# Mutating a minibinder against a Treponema dehydratase

The surface this binder covers combines a stretch of β-strand with neighbouring helices and loops. It belongs to a 3-hydroxylacyl-ACP dehydratase from Treponema. The binder is a 68-residue miniprotein with four strands and a C-terminal helix.

Target sequence: MTDDALPQQMDRSMIEKLLPHKGKMFLQDRITSYDPEANIICTEFDVKEDCIFYDVAAGGIPGWASFEIMAQGISALASIKRILRHDMTPPKSGVVLSVTDFSAAQSVFKKGEVLYMTVSEDCCVGNVYKYFCRLYLDRDKTDLKIQTNISVMEVDDIRGVLENNV

Starting binder: MVTFRLEIYQLPYRNEDGNIVYLNLVKEKDDDEPTAYAWEYNPDTEEASFKKLDEEELEEYLKELLKQ

The two are predicted to dock like this:
Amino acid sequence: MTDDALPQQMDRSMIEKLLPHKGKMFLQDRITSYDPEANIICTEFDVKEDCIFYDVAAGGIPGWASFEIMAQGISALASIKRILRHDMTPPKSGVVLSVTDFSAAQSVFKKGEVLYMTVSEDCCVGNVYKYFCRLYLDRDKTDLKIQTNISVMEVDDIRGVLENNV
Amino acid sequence: MVTFRLEIYQLPYRNEDGNIVYLNLVKEKDDDEPTAYAWEYNPDTEEASFKKLDEEELEEYLKELLKQ
């Protein structure tokens, strides 16, 4: 697909082409907007029983696991930027190097809730990117539940990052 | 608003079966020690698992990671 045809809003099947994660590790339902020049992306995730993090006793997912969901938004934005530059390499993974200043107003997100997330680049040094991440429970983004900084290192293949031989 | 502070570390590596493992150490608000979790993902079959680790399981994952 050419960059001229890349939509501003994407459903689950479109986002699957942007990320290396598949199946239960795929944690994105919608992209609602992105701005590659401003380095910001807005995503949504529906809390459902088939989520890998789902805790039946709690009736939802633990709030700490939201960092992984937001990190996939970082990866999606990076893939969008590569497509727009005509870089035809496969989607890259991000290694989460740190999650800092993680604050949450809710410890569990229940089945049926929709997570509305905004991820924006704060700064970068080399191939390490620091993103400011926010999660809300409403589309208008007035009910803030999570704030954090996520630092990510882009890699071609996560399998070889720690092995030195691959 | 009421907030909880977390410290989270994720260490990815490839195991002997060729799966990608994400080892997570999470220290939640008011906990004295971190909790360990592992995700295993096979990108070829798209199978994945998630599990909270006890002490022995964590040692096994750490041994795999440190063989690198």
């Amino acid at each position: 697909m050419t960059d001229d045809a890349l939509p501003q809003q994407m459903d689950r099947s479109m986002i699957e082409k942007l990320l290396p994660h598949k199946g239960k590790m795929f944690l994105q339902d919608r992209i609602t907007s992105y701005d590659p020049e401003a380095n910001i992306i807005c995503t949504e995730f529906d809390v459902k029983e088939d989520c890998i993090f789902y805790d039946v006793a709690a009736g939802g997912i633990p709030g700490w696991a939201s960092f992984e969901i937001m990190a996939q938004g970082i990866s999606a934005l990076a893939s969008i930027k590569r497509i727009l530059r005509h870089d035809m390499t496969p989607p890259k993974s991000g290694v989460v190097l740190s999650v800092t200043d993680f604050s949450a107003a809710q410890s569990v997100f229940k089945k049926g809730e929709v997570l509305y997330m905004t991820v924006s680049e704060d700064c970068c040094v080399g191939n390490v990117y620091k993103y400011f991440c926010r999660l809300y429970l409403d589309r208008d983004k007035t009910d803030l539940k999570i704030q954090t900084n996520i630092s990510v290192m882009e890699v071609d293949d996560i399998r070889g990052v720690l092995e030195n031989n691959v | 608003m009421v907030t909880f502070r977390l410290e989270i570390y994720q260490l990815p590596y490839r195991n002997e079966d060729g799966n990608i493992v994400y080892l997570n150490l999470v220290k939640e608000k008011d906990d004295d020690e971190p909790t360990a979790y592992a995700w295993e993902y096979n990108p070829d079959t798209e199978e994945a698992s998630f599990k909270k680790l006890d002490e022995e399981e964590l040692e096994e994952y750490l041994k795999e990671l440190l063989k690198q």

The structures are all computed, and each effect on binding is a judgement drawn from how a modelled interface was rated, not from a measurement. Every variant is made from the running best and compared with it.

## A48S

What does a hydroxyl do at position 48, in the binder's fourth strand?

Prediction: A48S is predicted to weaken binding. The alanine rests against the target's I52, while the serine variant yields no reliable model of the complex. A polar group may be hard to accommodate beside that hydrocarbon side chain. The starting design remains the running best.

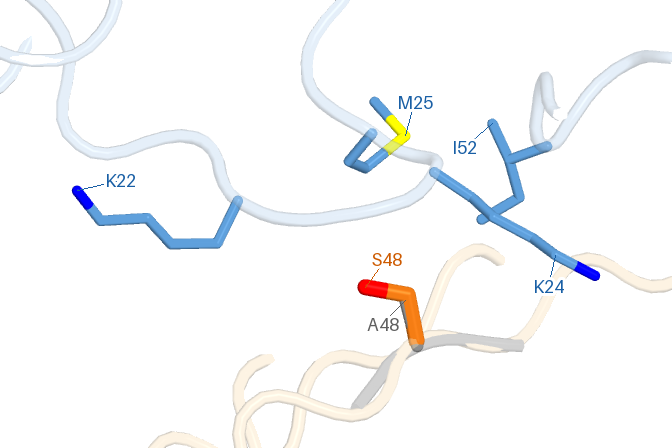
A48S near target K22, K24, M25 and I52, with the old side chain in gray, the new one in orange and target residues in blue. The close-ups each come from a single predicted structure, whose polar contacts are dashed; some don't hold up in repeat predictions, and the text doesn't count them.

## Y37N

How does asparagine compare with tyrosine in the third strand?

Prediction: Predicted affinity decreases, and Y37 stays. The tyrosine lies against the target's W64, but with asparagine the binder cannot be placed with confidence. A short amide probably covers the tryptophan less well than an aromatic ring does.

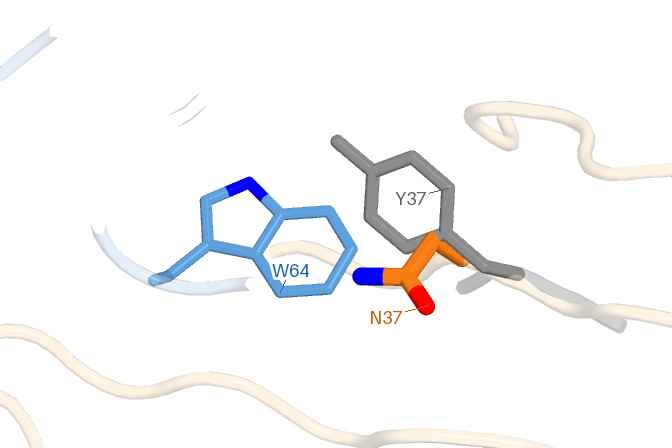
Y37N beside target W64.

## F4M

What happens when a ring early in the first strand becomes a flexible chain?

Prediction: F4M is predicted to strengthen binding and becomes the running best. The phenylalanine touches target A104, Q106 and S107 and forms a backbone hydrogen bond with A104. Methionine keeps all of this except the Q106 contact. It may settle more easily against these small residues, though the contacts alone do not explain the gain.

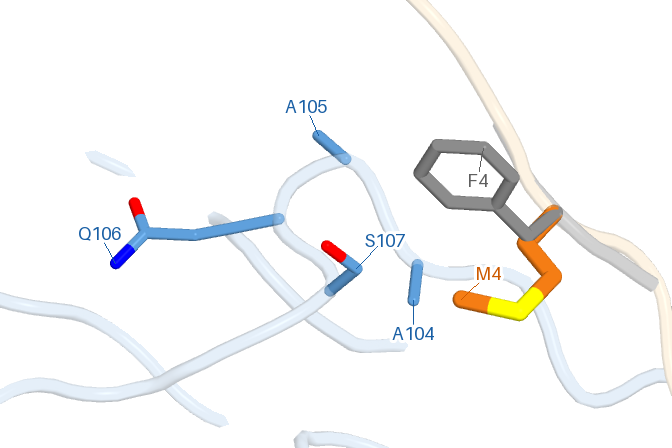
F4M with target A104, A105, Q106 and S107.

## E7R, Y9L, Y22W and Y37K

What follows from changing these positions across the first three strands?

Prediction: The combination is predicted to diminish binding and is set aside. R7 only grazes target V99 and T100, and L9 gives up the tyrosine's contact with target S98. W22 reaches target M25, and K37 still meets target W64. Elsewhere, binder V26 loses target W64, while binder Y41 loses its hydrogen bond to target K22 and binder E46 its contact with that lysine. These losses may matter, but no single mutation can be blamed.

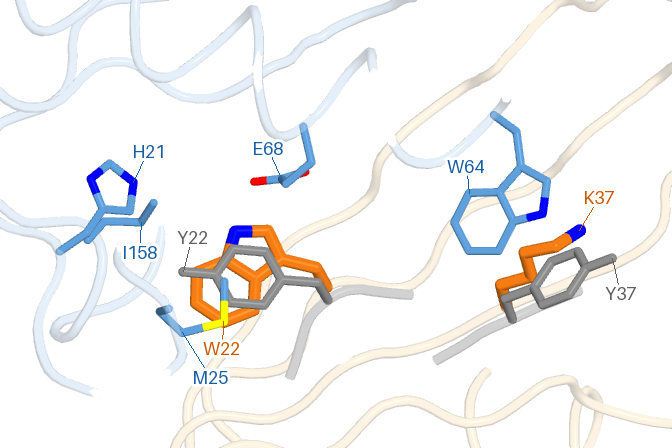
Y22W and Y37K with target H21, M25, W64, E68 and I158.

## Q10G

What is the effect of removing the side chain at position 10 in the first strand?

Prediction: Predicted affinity decreases sharply, so Q10 is retained. The glutamine hydrogen-bonds to target E68 and leans on target V96. Glycine can do neither, and no trustworthy bound arrangement emerges. Its flexibility may also loosen the strand.

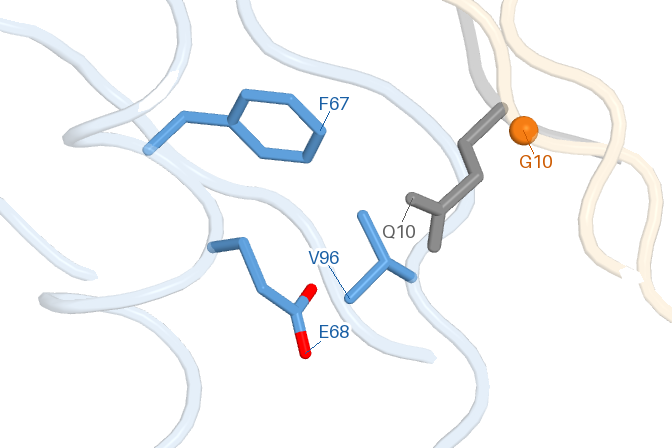
Q10G with target F67, E68 and V96.

## I8F

How does an aromatic ring fare in the middle of the first strand?

Prediction: I8F is predicted to weaken binding greatly and is dropped. The isoleucine nestles against target F67 and V99, and its backbone hydrogen-bonds to V99. With phenylalanine, the modelled complex is too uncertain to interpret. The ring may be the wrong size or shape for a site where the two backbones meet.

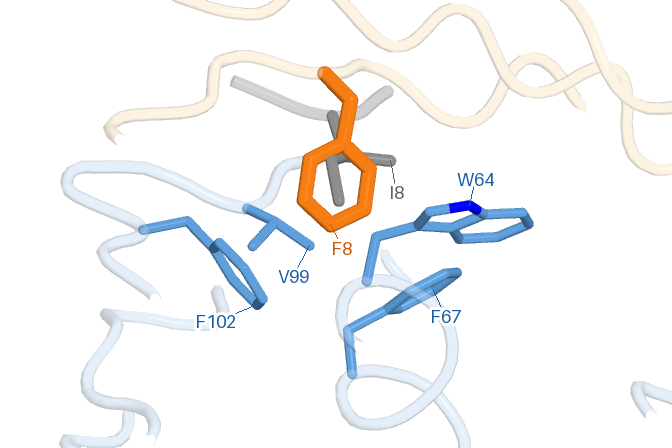
I8F among target W64, F67, V99 and F102.

## W39I

What does isoleucine do in place of the third strand's tryptophan?

Prediction: Predicted affinity increases, making W39I the running best. The tryptophan spans target M25, I52, F53, W64, F67 and E68, whereas isoleucine touches only F53. Contacts shift elsewhere too: binder I8 gains target F102 but loses its backbone bond to V99.

The smaller footprint does not itself explain the result. Perhaps the bulky ring crowds the interface, and isoleucine, which is hydrophobic and well suited to strands, lets the surfaces settle.

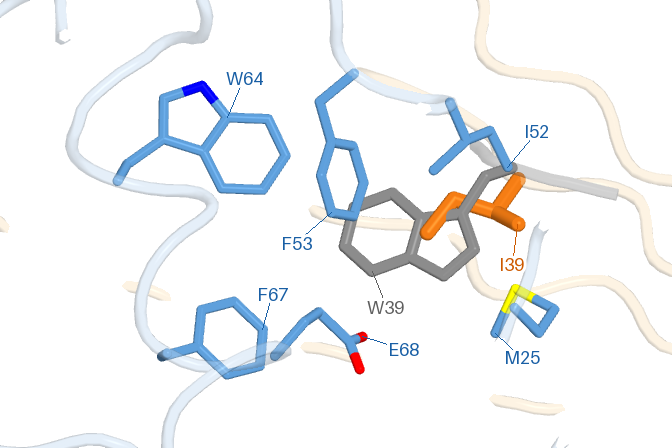
W39I with target M25, I52, F53, W64, F67 and E68.

## F50V

And what of valine for phenylalanine in the fourth strand?

Prediction: F50V is predicted to boost binding and is carried forward. Valine keeps the contacts with target I52 and F53 and lets go of W64. In the first strand, binder V2 now meets target S103 and binder T3 gains hydrogen bonds to the backbone of target A104, although a few other contacts fade. A smaller side chain here may allow the strands to pair more fully.

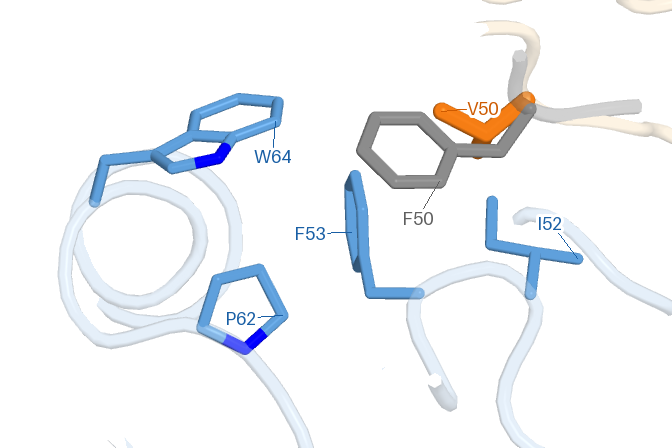
F50V with target I52, F53, P62 and W64.

## E47Q

Does the charge at position 47, in the fourth strand, matter?

Prediction: Predicted affinity is essentially unchanged. Glutamate and glutamine both merely brush target K24, so there seems to be little interaction to lose. The running best keeps E47.

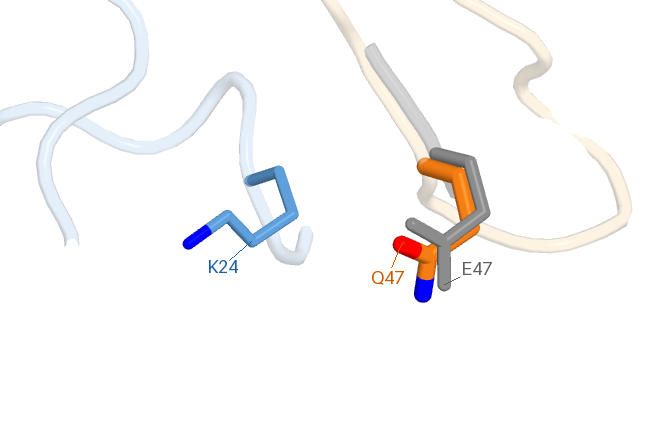
E47Q near target K24.

## Q10R

What does a positive charge do at position 10?

Prediction: Q10R is predicted to diminish binding, and glutamine stays. Arginine preserves the contacts with target F67 and V96 and replaces the hydrogen bond to target E68 with a salt bridge. However, binder P12 loses its contact with target V95. The longer side chain may displace this end of the strand, or cost more to strip of water than the salt bridge repays.

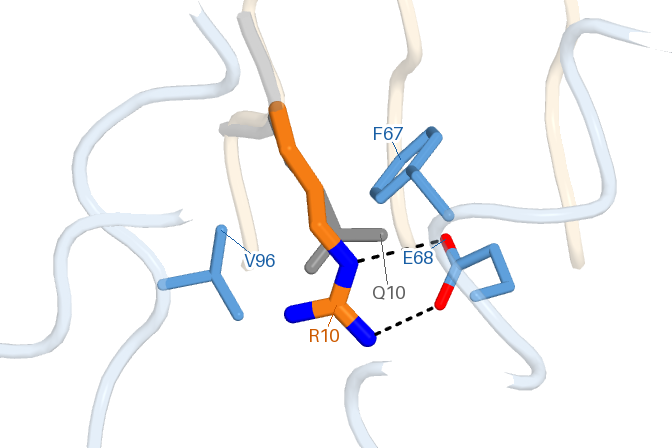
Q10R with target F67, E68 and V96.

## R5N, L6V, Y13F and Y37F

How do these substitutions in the first and third strands combine?

Prediction: Together they are predicted to weaken binding substantially, and none is kept. N5 is as peripheral as the arginine. F13 settles against target L162, and F37 reaches target F53 and F67 as well as W64. But V6 loses the leucine's contact with W64, and binder N24 and V26 lose that tryptophan too. Poorer coverage of W64 is a plausible cause, though the mutations cannot be separated.

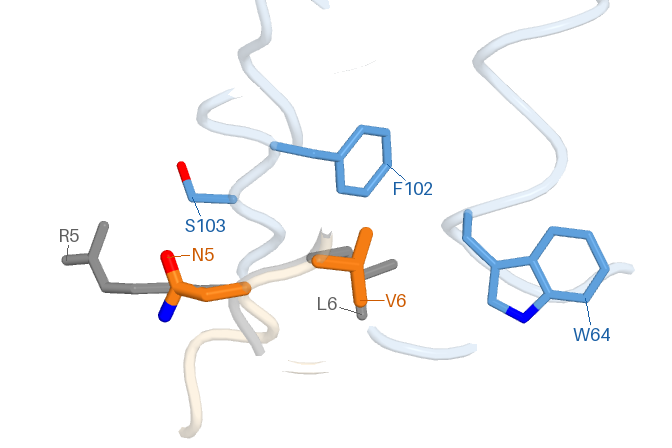
L6V and R5N with target W64, F102 and S103.

## E7D

What happens when the acidic side chain at position 7 is shortened?

Prediction: Predicted affinity decreases, so E7 remains. Glutamate only skims target V99, and aspartate has no lasting contact. Along the same strand, binder T3 loses its hydrogen bonds to target A104 and binder V2 loses target S103, despite some new contacts elsewhere. Aspartate is generally a poor strand former, which may explain the frayed pairing.

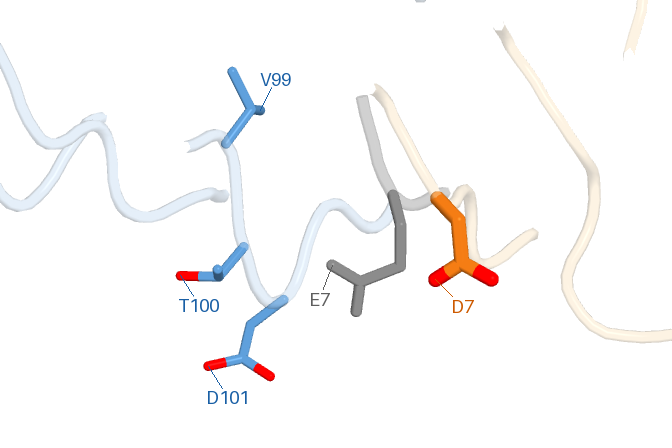
E7D near target V99, T100 and D101.

## T3V, Y9I, E47D and Q68N

What comes of mutating the first strand, the fourth strand and the C-terminus together?

Prediction: This variant is predicted to strengthen binding and becomes the running best. V3 gives up the threonine's side-chain hydrogen bond but keeps the backbone pairing with target A104, and touches Q106 as well as A105. I9 loses the contact with target S98, and N68 only grazes the target's C-terminal end. D47 forms a salt bridge with target K24, and binder A48 gains target M25.

The salt bridge and the strand-friendly valine and isoleucine could all help, but none is tested alone.

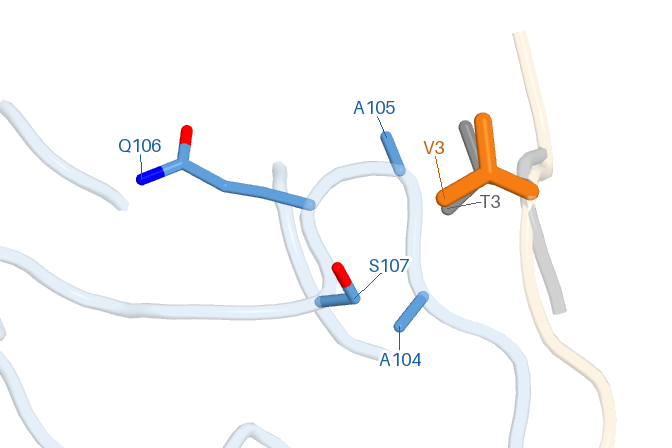
T3V with target A104, A105, Q106 and S107.

## R5L, I8Y, V50M and N68I

How does the binder respond to leucine, tyrosine, methionine and isoleucine at these positions?

Prediction: Predicted affinity decreases steeply, and the running best stands. R5 and N68 have only marginal contacts to lose, but I8 sits against target F67 and V99, and V50 against target I52 and F53. The variant has no dependable modelled complex. I8Y is a suspect, given the result for I8F, although the other mutations may contribute.

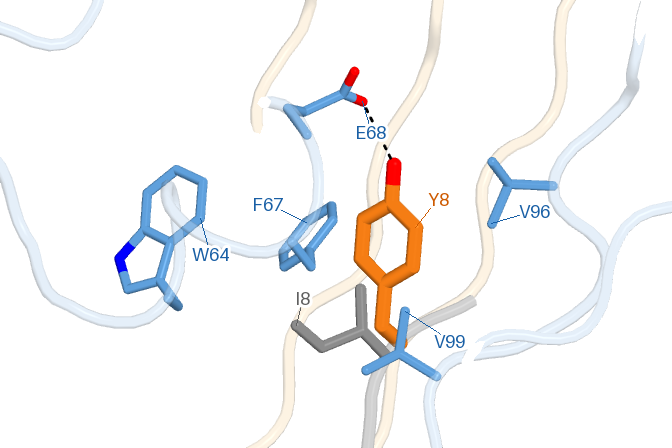
I8Y among target W64, F67, E68, V96 and V99.

## P12L

What does leucine do in place of the proline late in the first strand?

Prediction: P12L is predicted to leave binding about the same, so proline stays. Leucine keeps the contact with target V95 and adds I158 and L162, while binder Y41 loses target H21. The extra hydrophobic contact at this edge brings no evident net benefit.

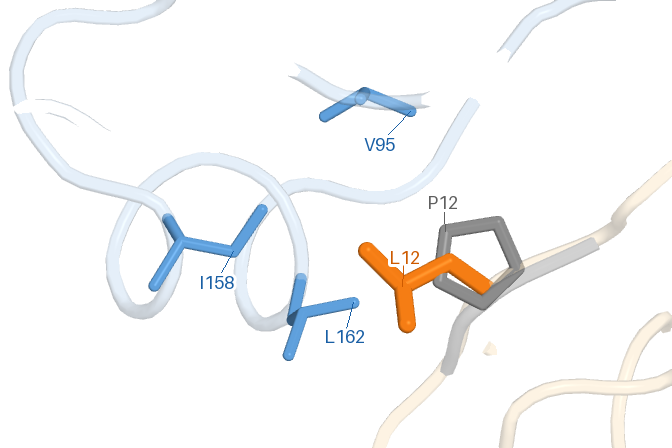
P12L with target V95, I158 and L162.

## M4V, L6Q, D47E and K67T

What is the joint effect of these changes in the outer strands and the helix?

Prediction: The set is predicted to diminish binding severely and is discarded. V4 and Q6 keep their backbone hydrogen bonds, but V4 loses the methionine's packing against target G63, A104 and S107, and Q6 loses target W64. E47 lacks the salt bridge to target K24, and T67 has no steady partner. Binder V3 also loses its backbone bond to target A104. Any of these losses could contribute, and the remaining strand pairing appears insufficient to offset them.

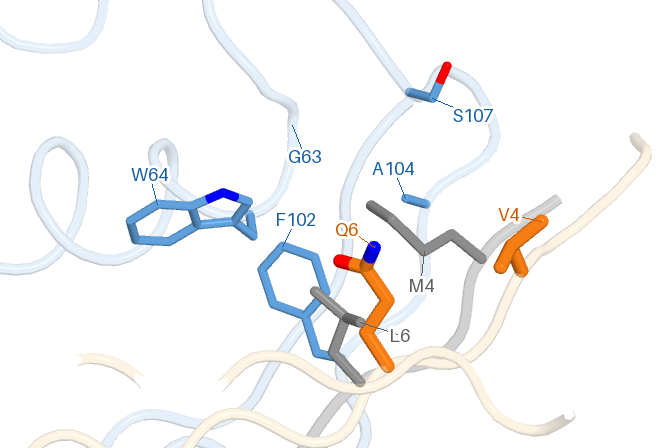
M4V and L6Q with target G63, W64, F102, A104 and S107.

## K67A

What does trimming the lysine at the end of the binder's helix do?

Prediction: There is no appreciable change in predicted affinity, and K67 is kept. The lysine has only a glancing contact with target N165 and alanine has none, consistent with a position on the fringe of the interface.

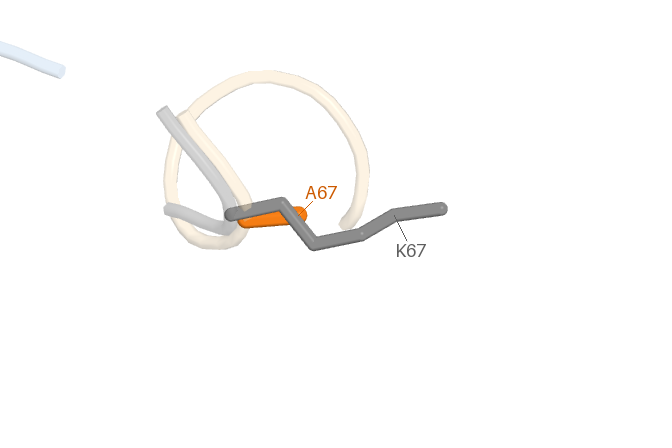
K67A, with no target residue near enough to be drawn.

## Q10R

How does arginine at position 10 fare in the current running best?

Prediction: Q10R is again predicted to weaken binding and is left out. As before, it keeps target F67 and V96 and swaps the hydrogen bond with target E68 for a salt bridge. Binder N24 gains contacts with both F67 and E68, but binder I8 loses its backbone bond to target V99. In both arginine variants a nearby first-strand contact disappears, suggesting that glutamine fits with less disturbance.

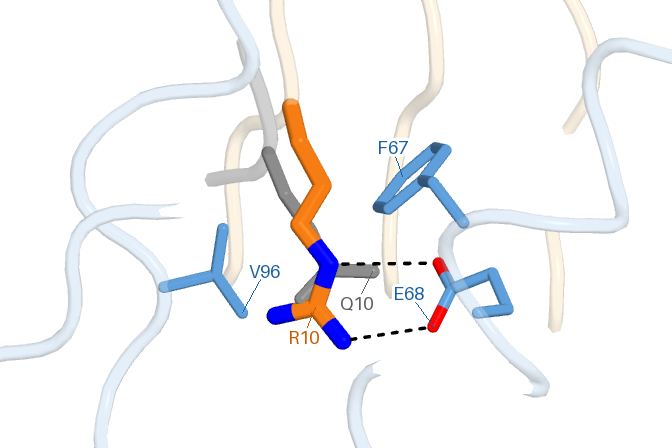
Q10R beside target F67, E68 and V96.

## I8F

What does phenylalanine at position 8 do now that positions 39 and 50 are smaller?

Prediction: Predicted affinity again decreases greatly, and I8 stays. This time the ring can be placed, touching target W64 and F102 as well as F67 and V99, but the backbone hydrogen bond to V99 is gone. The ring may wedge the strands apart, which would fit the poor showing of every aromatic tried here.

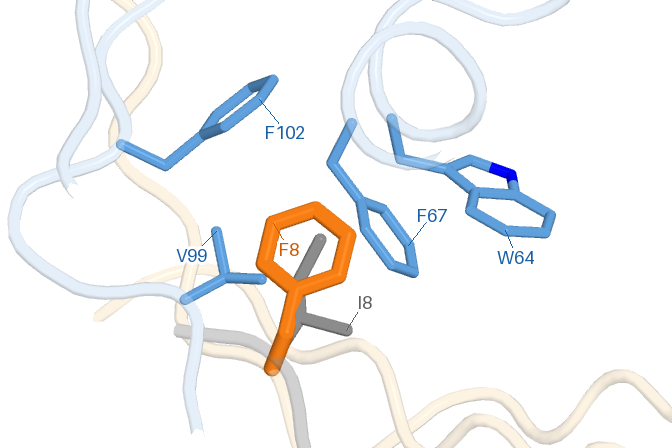
I8F with target W64, F67, V99 and F102.

## The final design

The best design overall carries T3V, F4M, Y9I, W39I, E47D, F50V and Q68N. It is predicted to bind far more strongly than the starting design, and its interface is modelled with confidence.

Final binder: MVVMRLEIIQLPYRNEDGNIVYLNLVKEKDDDEPTAYAIEYNPDTEDASVKKLDEEELEEYLKELLKN

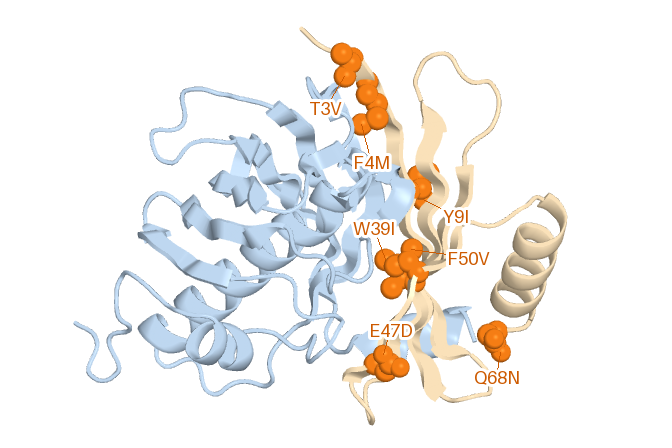
The whole final complex, with the target in pale blue, the binder in pale orange and side chains that differ from the start as orange spheres.

## What this target wants

The predictions favor a binder whose first strand pairs with the target's backbone, through positions 3 and 4 at target A104, position 6 at F102 and position 8 at V99. Along that strand they favor non-aromatic hydrophobic side chains: methionine at 4, isoleucine at 8 and probably leucine at 6. Glutamine at 10 supplies a neutral hydrogen-bonding partner for target E68.

Across the rest of the sheet, the models favor tyrosine at 37 against target W64, and compact hydrophobic residues at 39, 48 and 50 against target M25, I52 and F53. Aspartate at 47 offers a salt bridge to target K24, though its own contribution is uncertain. Positions 12 and 67 tolerate the single changes tried.

The predictions argue against aromatics at 8, glycine or arginine at 10, aspartate at 7, asparagine at 37 and serine at 48. On this surface they tend to favor side chains that fit and leave the strands paired over larger ones that touch more of the target.